The binder covered a largely helical surface of a lasso peptide biosynthesis protein from Gammaproteobacteria, where phenylalanine and methionine side chains lay among polar and acidic ones. It was an 87-residue minibinder that met this surface with its first and third helices and a loop at its C terminus.

Target sequence: MESWLAIINRNIQNKNDEIISQLYSELLQFIVETEYKGGCHDTSAVLHVVLNELGIKNSLCIGEVKTGEKYFDHSWIEIDGKIYDAAICMPLDGGLWHPPVFASIDLDSETKTELGYGIPSPVGLDEPARSIAQINLGNYALQDPMPNRLWFMAEQFASELGYELDAEELKQKYASKLRVLRGDSL

Starting binder sequence: MPETPEERRARKARRNAAEMREDFLAFLDKYGARGPARERFERMFAEVMRTGSARLLLDLIQYAPDVYVRLARRAEEETGIPIPILQ

The predicted pose of the binder on its target:
């Protein structure tokens, strides 16, 4: 964890990067400390919503990620063409572990990630990701046992940075948001 | 309103925890989950209510999905009927 946070701090490239790095680092710490396995769709959505509330333009993406000859379904954030992916360091059981990605930087090697974000496989997305790609955040949240959990999570992450957001207002503003599908395979 | 930012965050944390408790307990009852998972959730809930801690709310927010995934996988193994999981 400490080495990852140090690489993030060395790779702050502009004034918005301080806010981005703080929110990303908080999310990464939450994922690791709680062992939040398979949370890429949740945590990228939270990051997306809070970044937008802070005036930082970004895309909430879903697609396939290529690693060597293998593909897996994933969600991530893009800011100015750069990849932000904290959840990849906590895969579901049987998934491949990878270091987190900050501004397209692999946080173990401190070099450009070798992961191929949005590179489609011959068969395309598996059923869970295909369904997620076709529904808005409001309907995505309603499938959770606690329908407001996503919005409470967004409110809480903003609060850790000193920003007072309201979960109900976030739900009203972002419920209609669709993820951006990267790649052409379905 | 004379409420400080810290008091507002604590009030929101307690409100959010209370709503999540109602939803999560209904979910556990639906799948017949009693004992340790319910007890641990209730302990975590009680700490949020006692302290108003937004950090402890985050711990509560993550705990329920982990329990859901484990219960769904166990049920699928025992019945052979697929249970959709979005994670």
């Amino acid at each position: 964890m400490e080495s990852w946070l140090a690489i993030i701090n060395r790779n702050i490239q502009n004034k918005n990067d301080e806010i981005i790095s703080q929110l990303y680092s908080e999310l990464l710490q939450f994922i690791v400390e709680t062992e939040y396995k398979g949370g890429c769709h949740d945590t990228s959505a939270v990051l997306h919503v809070v970044l937008n509330e802070l005036g930082i333009k970004n895309s909430l993406c879903i697609g396939e990620v290529k690693t060597g000859e293998k593909y897996f379904d994933h969600s991530w954030i893009e800011i100015d063409g750069k990849i932000y992916d904290a959840a990849i360091c906590m895969p579901l059981d049987g998934g491949l572990w990878h270091p987190p990605v900050f501004a397209s930087i692999d946080l173990d090697s401190e070099t450009k990630t070798e992961l191929g974000y949005g590179i489609p496989s011959p068969v395309g997305l598996d059923e869970p990701a295909r369904s997620i790609a076709q529904i808005n955040l409001g309907n995505y949240a309603l499938q959770d046992p606690m329908p407001n959990r996503l919005w409470f999570m967004a409110e809480q992450f903003a609060s850790e940075l000193g920003y007072e957001l309201d979960a109900e207002e976030l739900k009203q503003k972002y419920a209609s948001k669709l993820r951006v599908l990267r790649g052409d395979s379905l | 309103m004379p409420e400080t930012p810290e008091e507002r965050r604590a009030r929101k944390a307690r409100r959010n925890a209370a709503e999540m408790r109602e939803d999560f307990l209904a979910f556990l009852d639906k799948y017949g989950a009693r004992g340790p998972a319910r007890e641990r959730f209730e302990r975590m809930f009680a700490e949020v209510m006692r302290t108003g801690s937004a950090r402890l709310l985050l711990d509560l927010i993550q705990y329920a999905p982990d329990v859901y995934v484990r219960l769904a996988r166990r049920a699928e193994e025992e019945t052979g009927i697929p249970i959709p999981i979005l994670q």

All structures and binding outcomes described here were computed rather than measured. Each trial made one change to the baseline, the best design up to that point, and was compared with it.

## Trial 1: E19→L

E19, on the binder's first helix, hydrogen-bonded to target N148 and rested against target F152. With leucine in its place, predicted binding was weaker. L19 kept the F152 contact, but its hydrocarbon side chain could not bond to N148. That loss probably contributed, although some contacts of the binder's third helix also disappeared.

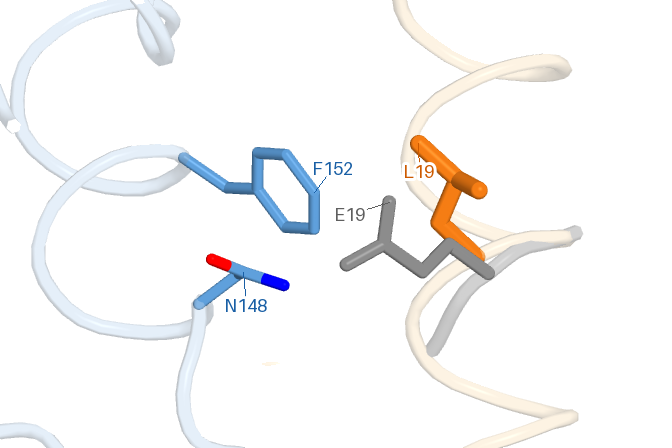
E19→L beside target N148 and F152, with the old side chain in gray, the new one in orange and target residues in blue. Here and below, any dashes link polar atoms that lie close in one sampled model; only those that persist from model to model count as bonds in the text.

## Trial 2: D59→Q

Glutamine replaced D59, a residue of the binder's third helix that only grazed target T34. Predicted binding was about the same, and the baseline stood. Q59 was just as marginal a contact, suggesting that neither side chain did much at the interface.

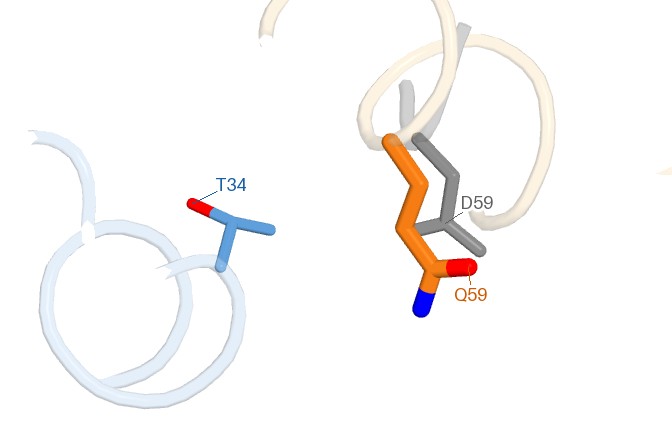
D59→Q shown with target T34.

## Trial 3: P5→H

Near the start of the first helix, binder P5 made faint contact with target E164. The predicted effect of changing it to histidine was neutral, so proline stayed. H5 hydrogen-bonded to E164, and binder R9 gained polar links to target S159 and E160. The contacts did not explain why these additions brought no benefit.

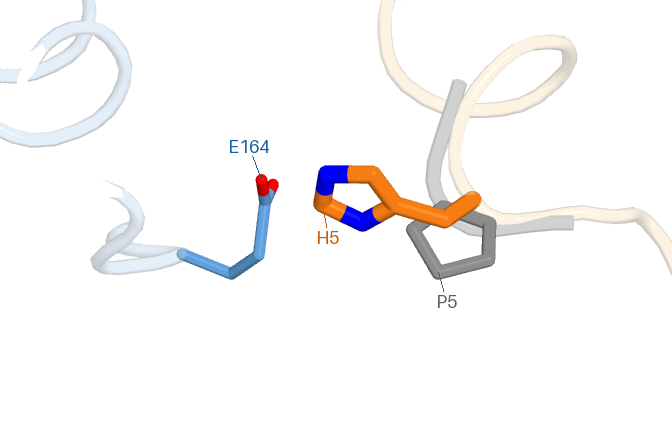
P5→H next to target E164.

## Trial 4: R55→V

R55, on the binder's third helix, formed salt bridges with target E26 and E33. The valine variant was predicted to bind worse. Short and uncharged, V55 lost those bridges and merely brushed target E160. This acidic part of the surface appeared to suit a long, positively charged side chain.

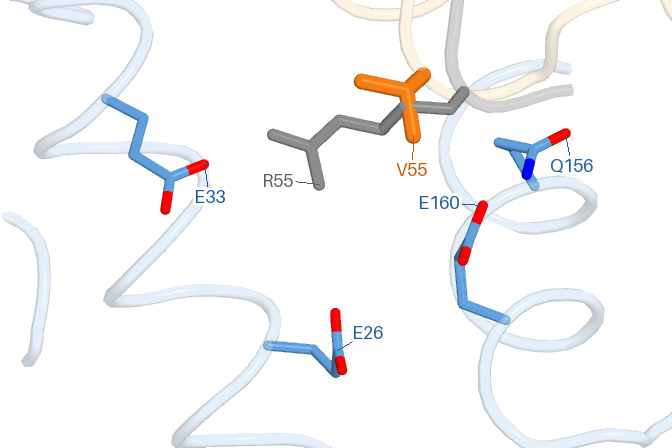
R55→V among target E26, E33, Q156 and E160.

## Trial 5: I61→W

Tryptophan was substituted for binder I61, which projected from the third helix onto target R149, F152 and M153. The calculation disfavored the change. W61 kept these partners and reached target Q156, but binder L58 lost its own contact with Q156, while binder Q62 and E19 parted from target F30 and N148, respectively. The bulky ring may have crowded a site that isoleucine already filled.

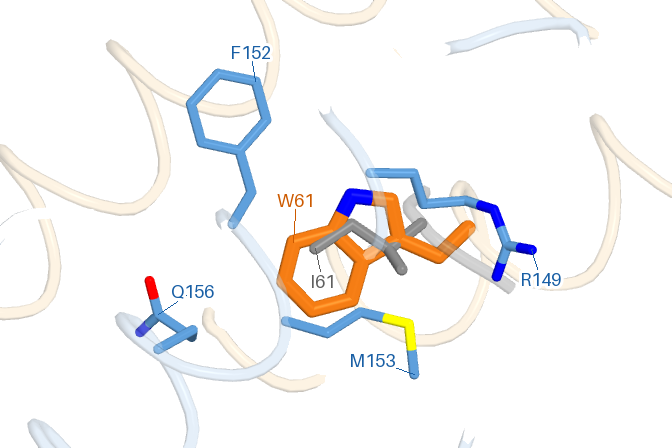
I61→W against target R149, F152, M153 and Q156.

## Trial 6: N16→Q

Binder N16, on the first helix, lay against target F152 and hydrogen-bonded to target E155. When it was lengthened to glutamine, predicted binding was far stronger, and the variant became the baseline.

Q16 preserved those interactions and added a hydrogen bond to target Q156. The extra methylene group probably gave the amide the reach to engage E155 and Q156 together. Binder M20 and L58 also came into contact with target R149 and M153, respectively, although binder K12 lost its hydrogen bond to the backbone of target L165.

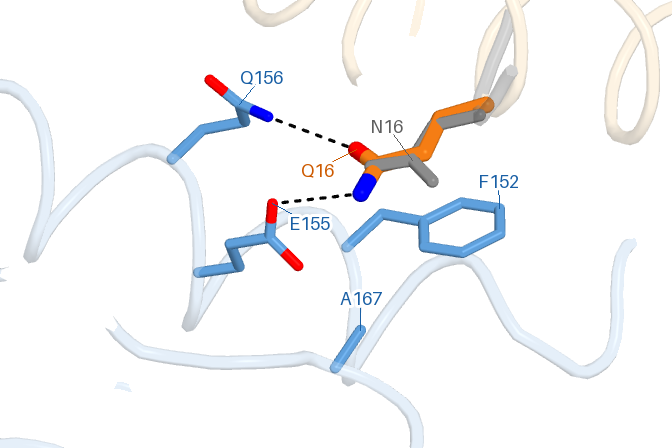
N16→Q with target F152, E155, Q156 and A167.

## Trial 7: K12→E

In the baseline, K12 on the binder's first helix formed salt bridges with target E155 and D166. Reversing its charge with glutamate had a strongly negative predicted effect. E12 found no stable partner and the binder shifted on the target, losing the bond from its Q16 to target Q156 and the contact of its M20 with target M146. Repulsion between like charges was the likely cause.

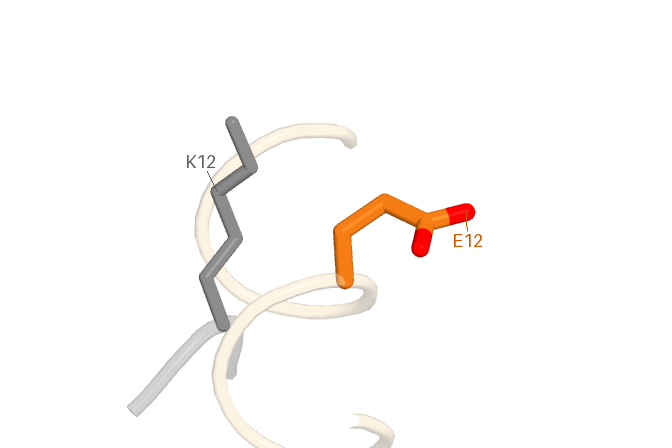
K12→E with the earlier binder superimposed on the new pose, and no target residue near enough to be drawn.

## Trial 8: P65→F

P65, in the binder's third helix, touched target R149. A design with phenylalanine here was predicted to bind better and was carried forward. F65 retained R149 and extended to target Y36 and M146, so its ring plausibly covered surface that proline could not reach. Removing proline may also have steadied the helix. Elsewhere, binder K12 regained its bond to the backbone of target L165, and binder I61 lost contact with target F152.

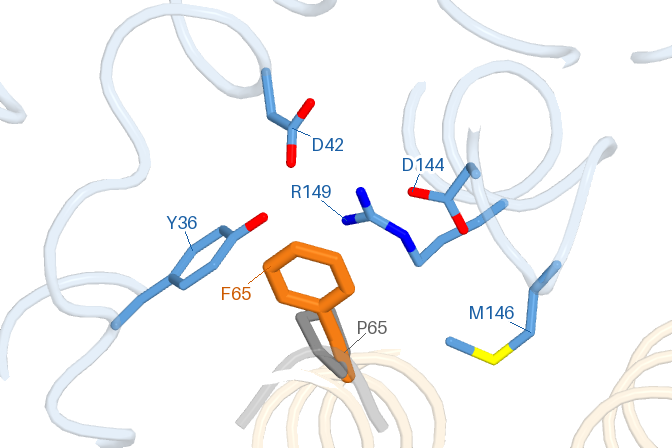
P65→F with nearby target residues, including Y36, M146 and R149.

## Trial 9: Q16→M

Methionine replaced binder Q16, the first-helix residue that lay on target F152 and hydrogen-bonded to target E155 and Q156. Predicted binding was much weaker. M16 still touched F152 and E155 but made no hydrogen bond to the target, and binder M20 drew away from target M146 and R149. Because methionine is similar in length to glutamine, the result suggested that reach was not enough without the amide.

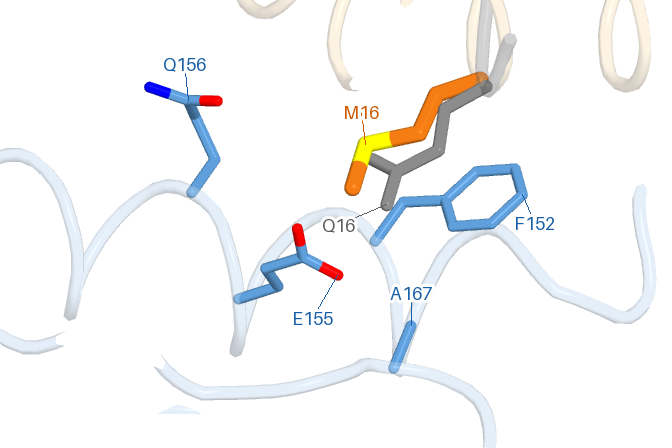
Q16→M beside target F152, E155, Q156 and A167.

## Trial 10: L58→Y

Binder L58, on the third helix, sat among target F30, M153, Q156 and F157. Its replacement by tyrosine was strongly disfavored by the calculation. Y58 hydrogen-bonded to the backbone of Q156 and F157 and reached target E160, but no longer touched M153. The longer, rigid side chain probably fitted this mostly hydrophobic site poorly, at a cost that the new bonds did not repay.

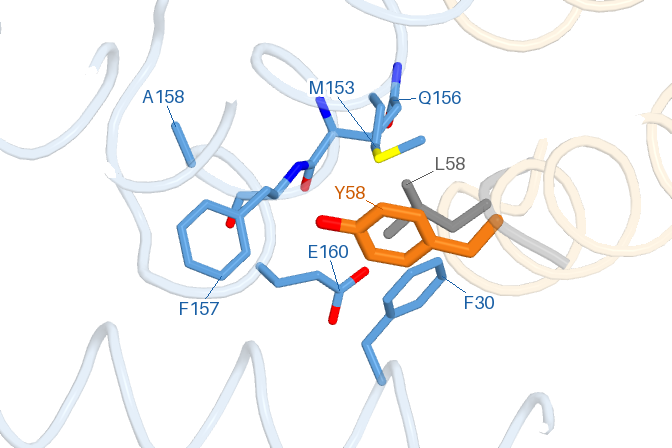
L58→Y amid target residues including F30, M153, Q156, F157 and E160.

## Trial 11: Q16→L

Leucine was next placed at binder position 16, where glutamine combined contact with target F152 and hydrogen bonds to target E155 and Q156. This variant was predicted to bind far worse. L16 retained only F152, and binder E19 lost its bond to target N148. Taken with the asparagine and methionine variants, this pointed to a need for both a hydrogen-bonding group and enough length to place it.

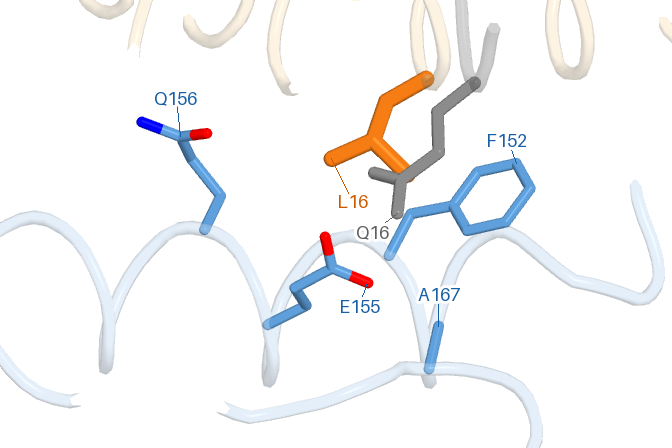
Q16→L shown with target F152, E155, Q156 and A167.

## Trial 12: I85→N

In the binder's C-terminal loop, I85 scarcely reached target Q143. Asparagine at this position left predicted binding essentially unchanged and was not adopted. N85 lay closer against Q143 and also met target Y140, while binder F27 lost contact with target M146. These differences may have been minor or may have offset each other.

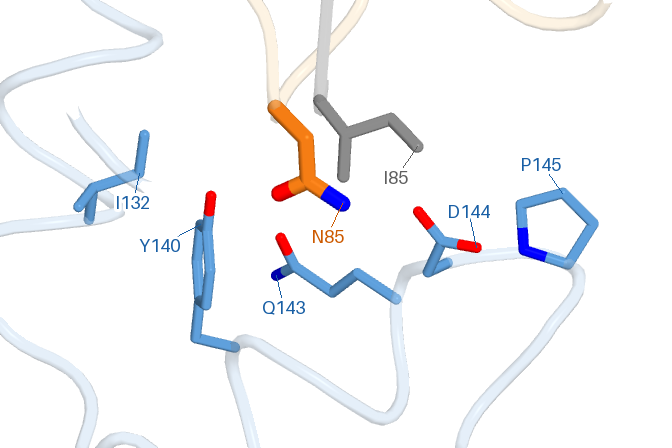
I85→N near target residues including I132, Y140 and Q143.

## Trial 13: F27→I

F27, on the binder's first helix, rested on target P145 and M146. The predicted effect of changing it to isoleucine was positive, and I27 entered the baseline.

The smaller side chain touched the same target residues, so its contacts alone did not explain the gain. It may have let the binder settle differently, since new contacts joined binder R8 to target E164, binder R55 to target F30 and binder Q87 to the backbone of target K37. Binder M20 and A64 meanwhile lost touch with target R149 and M146, respectively.

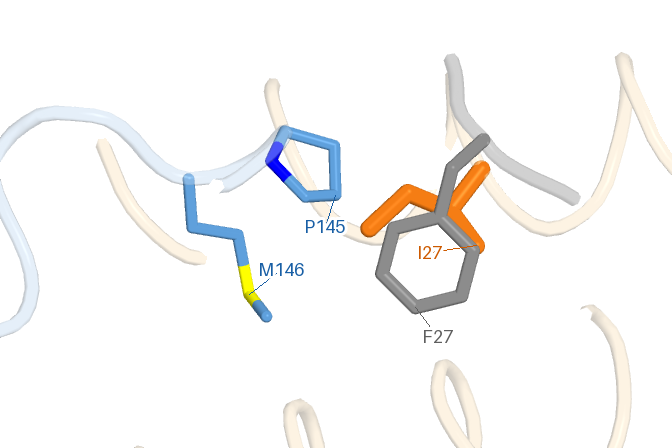
F27→I against target P145 and M146.

## Trial 14: D23→T

Threonine took the place of binder D23, a first-helix residue adjoining target M146. The calculation favored neither version, and aspartate remained. T23 made the same contact, and binder A64 returned to M146. The negative charge at position 23 therefore seemed to matter little beside this nonpolar target residue.

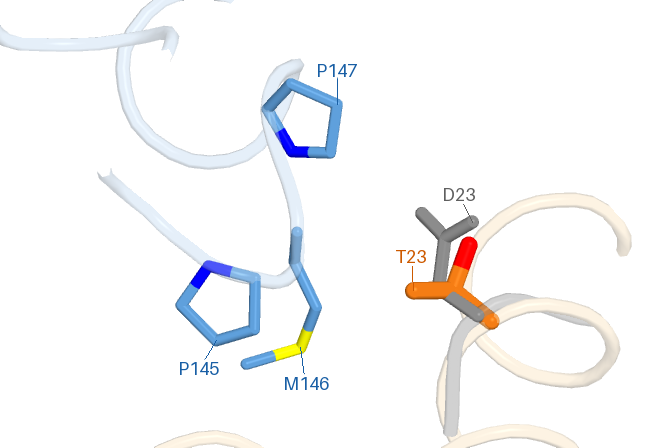
D23→T alongside target P145, M146 and P147.

## Trial 15: Q62→F

Binder Q62, on the third helix, contacted target F30, T34 and Y36. The phenylalanine variant was predicted to bind about as well as the baseline, which was retained. F62 kept T34 and Y36 but lost F30, while binder I61 and Y68 gained contacts with target F152 and M146, respectively. The ring apparently redistributed the packing without improving it.

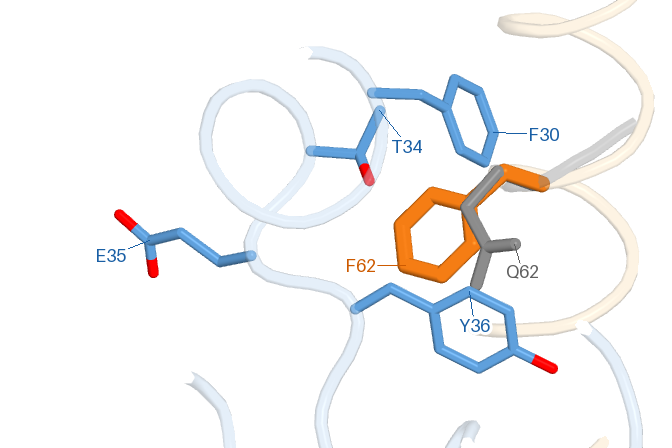
Q62→F with target F30, T34, E35 and Y36.

## Trial 16: Q87→L

The binder's C-terminal residue, Q87, hydrogen-bonded to the backbone of target K37 and touched target L92. Changing it to leucine had no appreciable predicted effect, so glutamine was kept. L87 maintained the L92 contact without the hydrogen bond. That bond was probably worth little, as is common at a mobile chain end where water competes for polar groups.

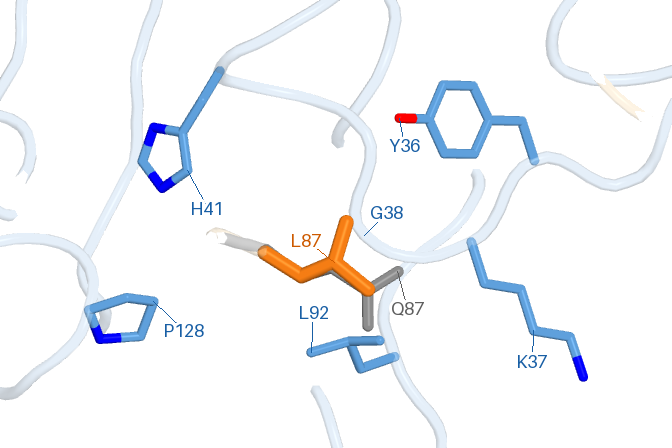
Q87→L among target residues including Y36, K37, H41 and L92.

## Trial 17: L58→Y

Tyrosine was again substituted for binder L58, now in the baseline containing I27, where the leucine still met target F30, M153, Q156 and F157. Predicted binding was far weaker. This time Y58 kept all of those partners and again bonded to the backbone of Q156 and F157, so loss of the M153 contact could not account for both tyrosine results. Binder R55 and Q62 both lost contact with target F30, consistent with an oversized side chain disturbing its neighbors.

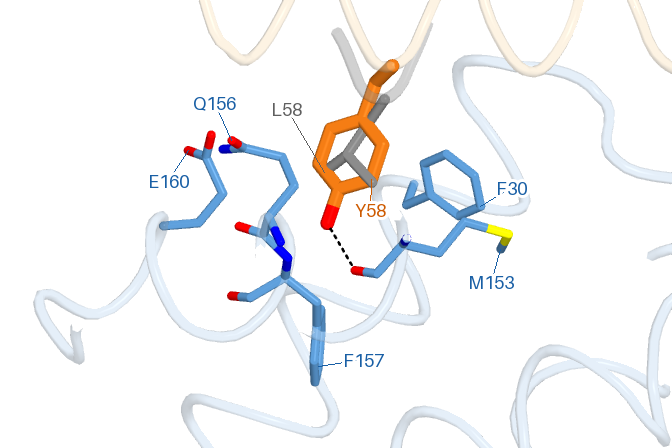
L58→Y beside target F30, M153, Q156, F157 and E160.

## Trial 18: R9→K

Binder R9, on the first helix, made only glancing contact with target S159 and E164. With lysine there, predicted binding was comparable, and the baseline did not change. K9 lay against E164, and binder K12 gained a salt bridge to the same residue. Exchanging one positive side chain for another at the edge of the interface probably altered little overall.

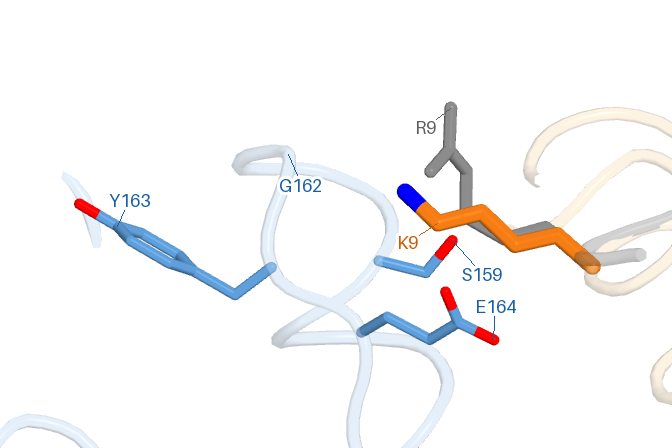
R9→K near target S159, G162, Y163 and E164.

## The final design

The best design overall was the baseline established in trial 13, which carried N16→Q, P65→F and F27→I. It was predicted to bind far better than the starting design, and its interface was modelled with confidence.

Final binder sequence: MPETPEERRARKARRQAAEMREDFLAILDKYGARGPARERFERMFAEVMRTGSARLLLDLIQYAFDVYVRLARRAEEETGIPIPILQ

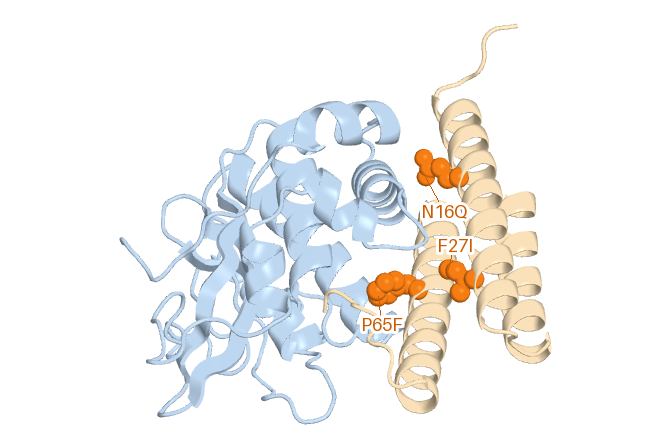
The whole final complex, with the target in pale blue, the binder in pale orange and the side chains that differ from the start as orange spheres.

## What the target wants from a binder

On the binder's first helix, the predictions favored polar side chains matched closely to the surface around target F152. Glutamine at binder position 16, bonding to target E155 and Q156, was much preferred to the shorter asparagine or to nonpolar methionine and leucine. Lysine at position 12 suited target E155 and D166, whereas a negative charge there was strongly disfavored. At position 19, glutamate bonding to target N148 was preferred to leucine. Further along the helix, isoleucine at position 27 suited target P145 and M146 better than phenylalanine.

On the third helix, the predictions favored medium-sized aliphatic residues at the center of the interface, with binder L58 against target F30, M153 and F157, and binder I61 against target R149 and M153. They argued against tyrosine at 58 and tryptophan at 61, even though both made new contacts. An aromatic ring was favored at binder position 65, where it spanned target Y36, M146 and R149, and arginine was preferred to valine at position 55, opposite target E33.

The changes tried at binder positions 5, 9, 23, 59, 62, 85 and 87 made little predicted difference. Overall, the predictions favored a hydrophobic center filled without excess bulk, flanked by hydrogen-bonding side chains of sufficient reach and by positive charges facing the target's acidic residues.